The target is an FCP1 homology domain-containing protein from Roseateles.

Target sequence: MFTDFDGVLHSARGSNGRMLPFEWVTILADELAAFTDVGVCVHSSWREQFADDYLRDFLGPLASRFAGAVPRGAKAAAIAQFLHAQPRIVDALVLDDEPDEVRNCGAVILPCDPQLGISCSQTRRRLRAWLRGTAAPMS

Starting nanobody, numbered sequentially rather than by an antibody scheme: QVQLVESGGGLVQPRGSLRLSCAASGFTYEPFGYSWYRQAPGKEREMVSTILTWDGRTNYSDSVKGRFTISRDNAKNTVYLHMNSLKPEDTAVYYCNAIAGKDNPWGQGTQVTVSS

The two are predicted to dock like this:
Amino acid sequence: MFTDFDGVLHSARGSNGRMLPFEWVTILADELAAFTDVGVCVHSSWREQFADDYLRDFLGPLASRFAGAVPRGAKAAAIAQFLHAQPRIVDALVLDDEPDEVRNCGAVILPCDPQLGISCSQTRRRLRAWLRGTAAPMS
Amino acid sequence: QVQLVESGGGLVQPRGSLRLSCAASGFTYEPFGYSWYRQAPGKEREMVSTILTWDGRTNYSDSVKGRFTISRDNAKNTVYLHMNSLKPEDTAVYYCNAIAGKDNPWGQGTQVTVSS
């Protein structure tokens, strides 16, 4: 799967009177716990400021799933380029709070609320549906 | 009103030193980090250094590593860039930027000129 940081793994605007870095990484880790073959790729703008060792560290309990960052540049094209270079990826999901930035990337898009990200129960239900191989998330 | 105000720029001789300051105010939530960027005439803006607010980790571009040090005074909410061993290629406008989620605000910039 491809994950953004802002508006996915932490709030992009603040939530519940706080804005804590990567506070929701454990939520995503718990959702993936039963799915050992799911890798995590980073398409966040943070990839342009930080090397892979920093990005892996920010992923906390997801660090062992880290499969790399997409190339620099526009997110949709960078995801498509990453998928083309990785033929072993048979199914891909993109978590993003700005889904228009990732339109036509060649993967299923799971839109996130920029304030709630993966902490939103509706977003988690859609993630679980994808993990079980059900229909793509509605956008 | 969110503000980032840079200061401390000026004219300096090669191998000289300078300290830039970025005073931050008006944030509802503490930013995740602060970065210094620079832009020389006719060049793209480039990242110089970043400091994270929750653990104090720092990152530097290769062109400044070993010469520049980023630091933060939490009490003053001010970020510093200590620049040593300055070279003519360090001549640029230096900008402070906050890593603040959806919108990452910029300062107005401060000019650093290293004479040859």

All structures and binding changes here are computed predictions, not measurements.

What happens when the binder's Phe32, in CDR1, changes to Trp? The predicted effect is strongly negative. Phe32 packs against the target's His10, Met19, Leu20, Pro21 and Trp46. Trp adds hydrogen bonds to His10 and the Ser11 backbone but loses Met19, while the binder's Tyr29 leaves Gly17, Arg18 and Met19 for nearby residues. The larger ring seems to displace the loop.

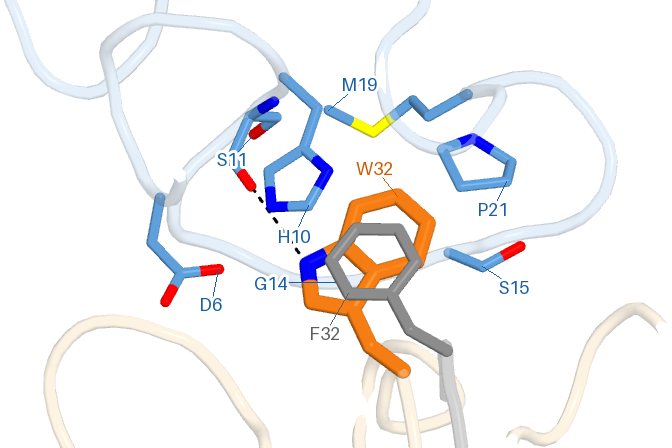
Phe32 to Trp near the target's His10, Ser11 and Met19, with the old side chain gray, the new one orange and target residues blue. The close-ups each come from a single predicted structure, whose polar contacts are dashed; a bond that most other predictions lack is treated as absent in the text.

How does the binder fare with Leu52 to Ser in CDR2 and Ile99 to Tyr in CDR3? The pair is predicted to be severely damaging. Leu52 originally rests on the target's Phe50 and Phe58, and Ile99 on Trp46 and Phe50. The variant has no reliable pose, so neither lost hydrophobic packing nor added bulk can be singled out.

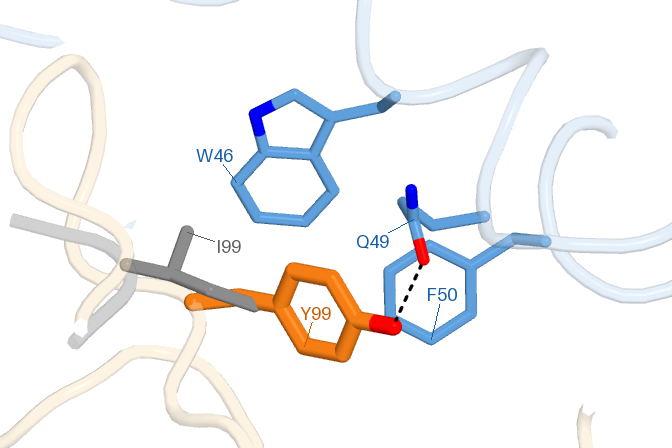
Ile99 to Tyr beside the target's Trp46, Gln49 and Phe50.

What if Phe32 to Trp comes with Lys102 to Val in CDR3? This design is far less likely to bind, by the model. Trp32 behaves as before. Lys102 has a backbone hydrogen bond to the target's Ala12 and a salt bridge to Glu98; Val keeps only packing against Arg13. Since Trp32 alone scores poorly, Val's own effect is unclear.

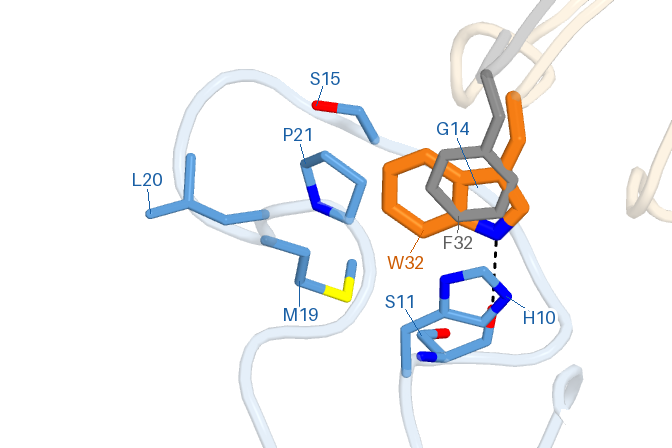
Phe32 to Trp among the target's His10, Ser11, Met19 and Pro21.

What does Gly101 to Asn do in CDR3? The predicted effect is strongly negative. Gly101 only grazes the target's Asp6, Ala12 and Met19, and Asn makes no consistent contact. The contacts explain little, though the loop may need glycine's flexibility.

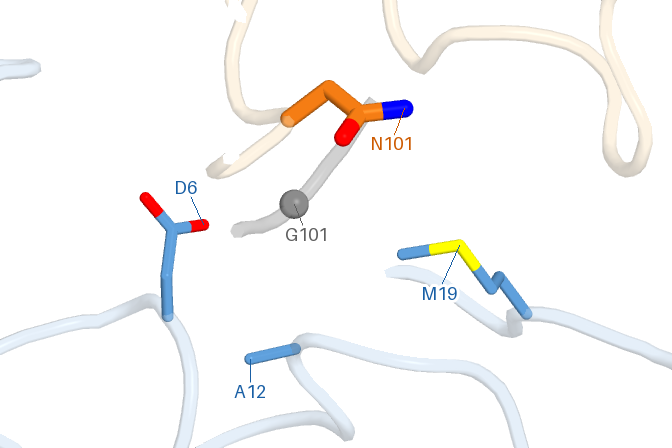
Gly101 to Asn near the target's Asp6, Ala12 and Met19.

How about Ser35 to Lys in CDR1 with Asn59 to Phe in CDR2? Together they are predicted to be highly damaging. Both original residues hydrogen-bond to the target's Gln49, Asn59 through that residue's backbone. Both replacements are bulkier, but the model cannot place the variant with confidence, leaving the cause open.

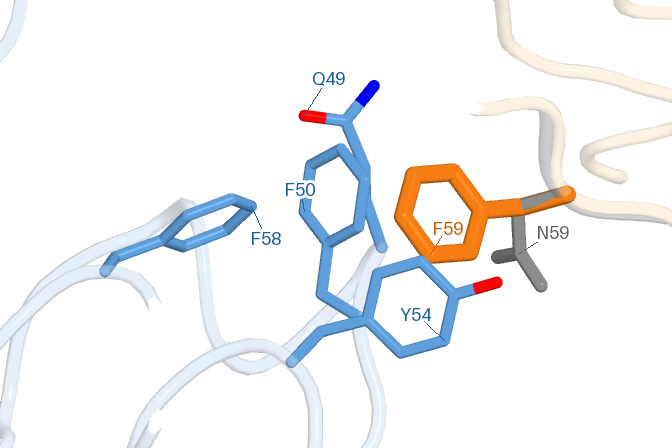
Asn59 to Phe, laid onto the earlier pose, near the target's Gln49, Phe50 and Tyr54.

What does Asn59 to Tyr do alone? The design is much less likely to bind, by the model. Tyr trades the bond to the target's Gln49 for packing on Tyr54 and Phe58, and the binder's Thr58 loses its backbone hydrogen bond to Tyr54. A large ring may push this strand out of position.

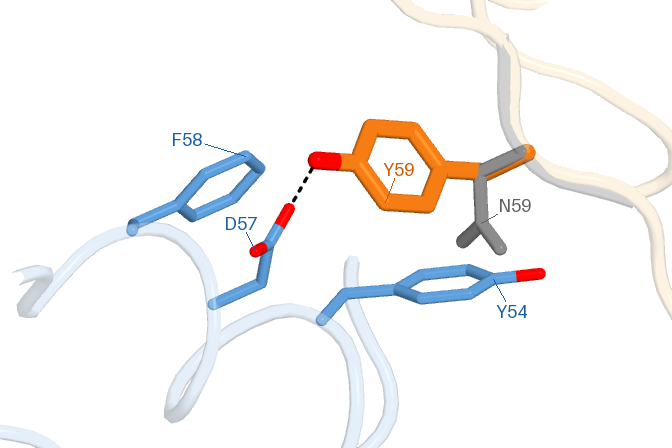
Asn59 to Tyr, with the old binder laid onto the new pose, near the target's Tyr54, Asp57 and Phe58.

Where do Phe32 to Gln and Lys102 to Met lead? Their predicted effect is heavily negative, and no dependable pose emerges. Gln puts a polar group where a ring met the target's Met19, Pro21 and Trp46, and Met cannot form Lys102's salt bridge to Glu98. Either could contribute.

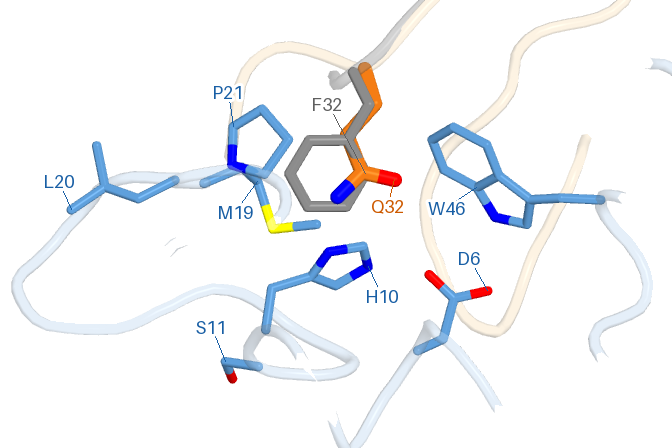
Phe32 to Gln near the target's His10, Met19, Pro21 and Trp46.

What comes of Asn59 to Val? It is predicted to be advantageous, and this design becomes the running best. Val gives up the hydrogen bond to the target's Gln49 and packs on Phe50 and Tyr54. The binder's Arg57 loses contact with Phe58, but Thr58 keeps the bond that Tyr59 disrupted. A compact hydrophobic side chain apparently suits this aromatic surface.

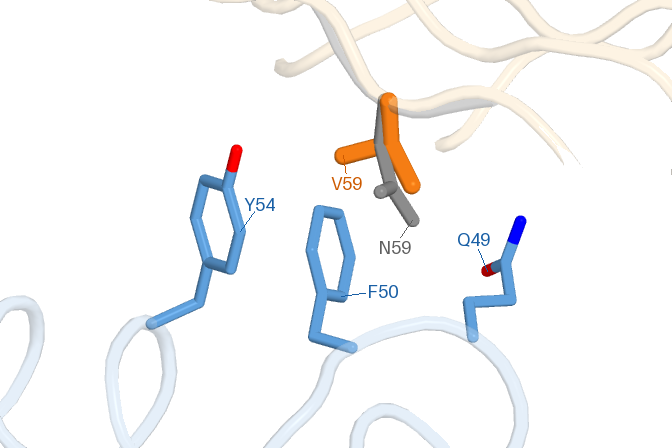
Asn59 to Val beside the target's Gln49, Phe50 and Tyr54.

With Val59 in place, what do Phe32 to Leu and Ile99 to Leu do? The design is less likely to bind than the running best, by the model. Leu32 keeps the target's His10, Met19, Pro21 and Trp46 but loses Leu20, while Leu99 still meets Trp46 and Phe50. The binder's Arg57 also slips off Tyr54, and Lys102 off Arg13. Shape may matter beyond hydrophobicity, though the two substitutions cannot be separated.

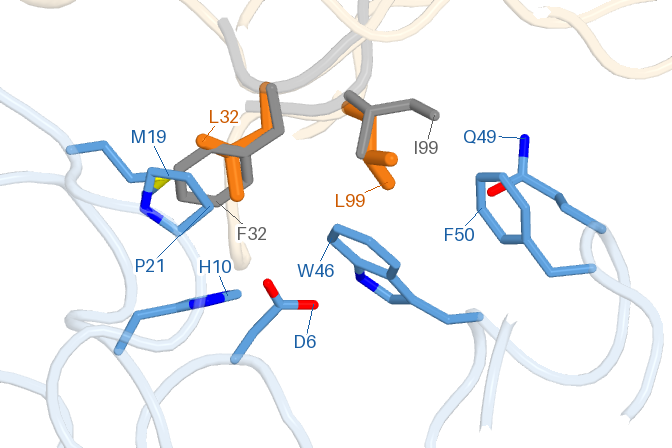
Phe32 to Leu and Ile99 to Leu near the target's Met19, Pro21, Trp46 and Phe50.

What about Leu52 to Ile with Lys102 to Ala? The predicted effect is positive, and both join Val59 in the running best. Ile52 keeps the target's Phe50 and Phe58 and adds Tyr54. Ala102 retains the backbone bond to Ala12 and packing on Ala12 and Arg13, shedding both the salt bridges to Asp97 and Glu98 and a like-charge approach to Lys75.

Elsewhere, the binder's Met47 gains contact with the target's Gln49, Ser35 loses its bond to that residue, and Phe32 loses Leu20. Better packing or reduced repulsion could explain the gain, but neither substitution is tested alone.

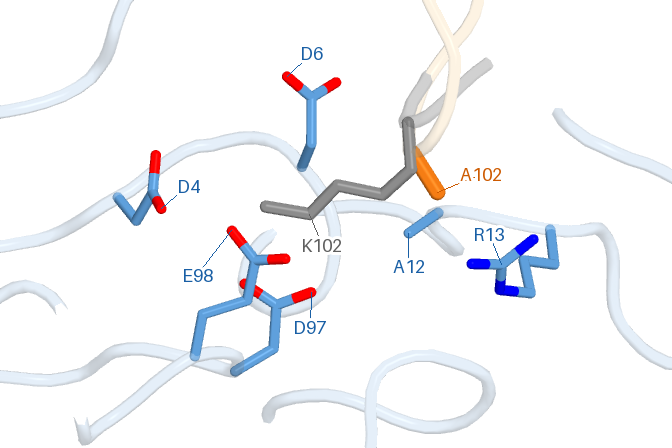
Lys102 to Ala near the target's Ala12, Arg13, Asp97 and Glu98.

How do Ala102 to Leu and Asp103 to Arg play out in CDR3? They are predicted to be very damaging. Leu102 loses the backbone bond to the target's Ala12 and hardly reaches it. Arg103 swaps a salt bridge with Arg13 for one with Glu98. The binder's Ile52 and Thr58 also lose their hold on the target's Tyr54, suggesting that the disturbance spreads across the interface.

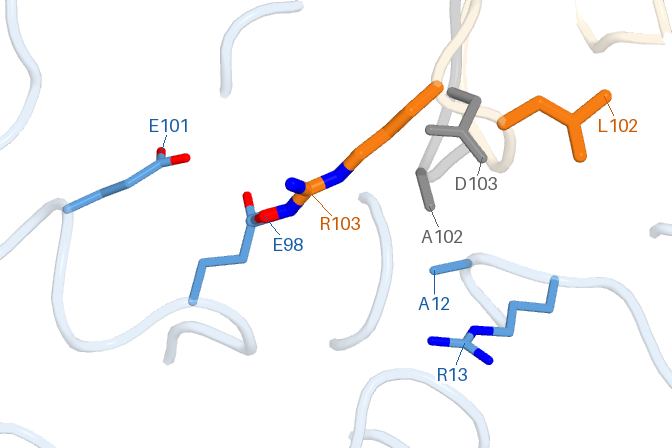
Ala102 to Leu and Asp103 to Arg near the target's Ala12, Arg13 and Glu98.

What follows from Ala100 to Gln in the same loop? Binding becomes far less likely, by the model. Both residues merely brush the target's Ala12 and Met19. The binder's Ile52 loses Tyr54 and Tyr29 gains Arg13, hinting at a shifted pose, but local contacts do not explain the drop.

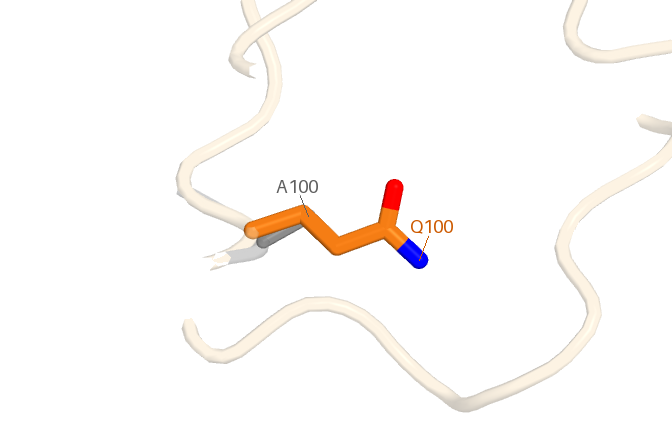
Ala100 to Gln, with no target residue close enough to be drawn.

What does Phe32 to Pro bring? The predicted effect is sharply negative, with no trustworthy pose. Proline restricts the backbone and probably cannot replace the ring's packing against the target's His10, Met19, Pro21 and Trp46.

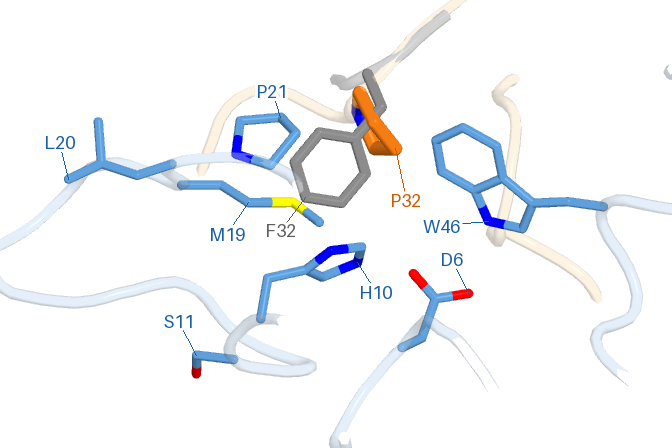
Phe32 to Pro near the target's His10, Met19, Pro21 and Trp46.

How does Gly101 to Asn fare in the current running best? It is predicted to be severely damaging here too. Asn now packs on the target's Asp6 and Ala12, where Gly made only glancing contact. However, the binder's Ala102 loses its bond and packing with Ala12, and Ile52 loses Tyr54. Both tests are consistent with a loop shape that favors glycine.

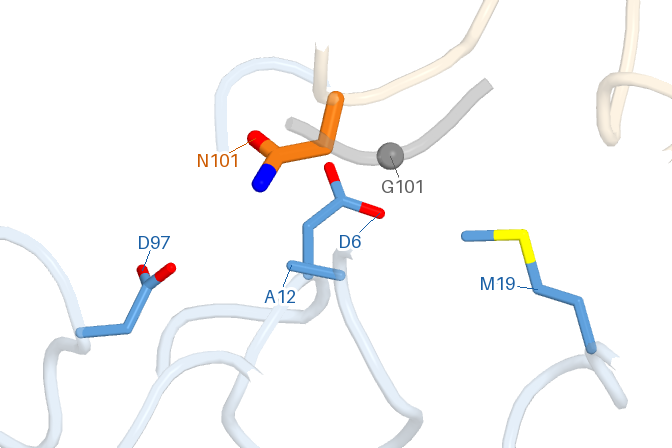
Gly101 to Asn near the target's Asp6, Ala12, Met19 and Asp97.

And Phe32 to Ile? This design is much less likely to bind, by the model, and its placement is uncertain. Ile is hydrophobic, but its branched shape may fit poorly where a flat ring lies against the target's His10, Pro21 and Trp46.

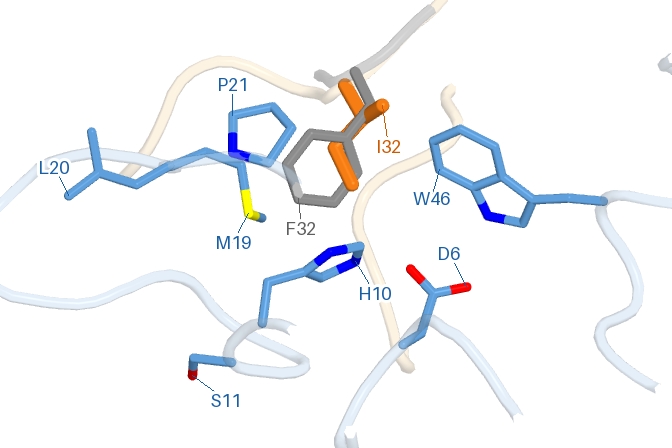
Phe32 to Ile near the target's His10, Pro21 and Trp46.

What does Ile99 to Val change? The predicted effect is strongly negative. Val touches the same target residues, Trp46, Gln49 and Phe50. The binder's Phe32 regains Leu20 and Ser35 its bond to Gln49, but Ile52 and Arg57 lose Tyr54, and Ala102 loses its bond to Ala12. The shorter side chain may let the binder settle differently.

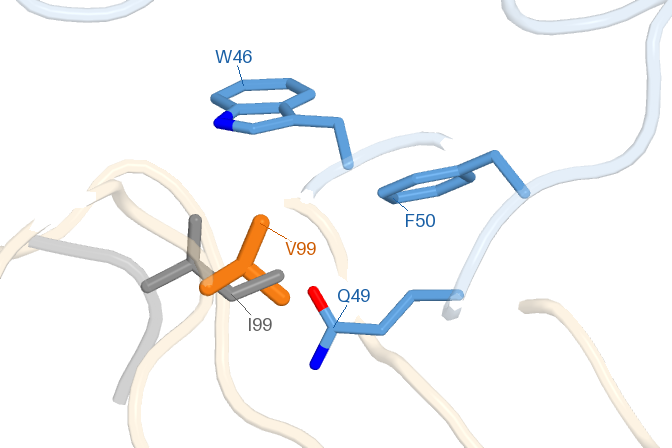
Ile99 to Val beside the target's Trp46, Gln49 and Phe50.

The best design overall carries Leu52 to Ile, Asn59 to Val and Lys102 to Ala. It has a confidently modelled interface and is predicted to bind better than the start.

Final sequence: QVQLVESGGGLVQPRGSLRLSCAASGFTYEPFGYSWYRQAPGKEREMVSTIITWDGRTVYSDSVKGRFTISRDNAKNTVYLHMNSLKPEDTAVYYCNAIAGADNPWGQGTQVTVSS

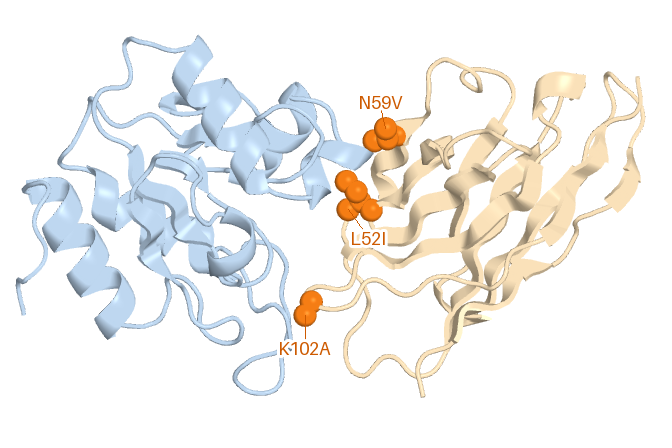
The final complex, with the target pale blue, the binder pale orange and side chains that differ from the start as orange spheres.

The predictions favor well-fitted hydrophobic side chains on the target's aromatic patch of Trp46, Phe50, Tyr54 and Phe58: Ile at binder positions 52 and 99, and Val at 59. They also favor Phe32 against the target's His10, Met19, Pro21 and Trp46. In CDR3, they favor small residues at 100 to 102, preserving the backbone bond to the target's Ala12, with Asp103 facing Arg13.

Other binder residues support the modelled interface but are never varied. Tyr29 lies along the target loop from Gly14 to Met19, Trp54 packs on Pro21, Phe22, Trp46 and Phe58, Tyr37 bonds to Gln49, Arg57 pairs with Asp57, and Thr58 bonds to Tyr54.

The predictions argue against replacing the binder's Phe32, putting a large ring at 59, shortening Ile99 or enlarging residues 100 and 101. A new contact is a poor guide when it displaces existing ones.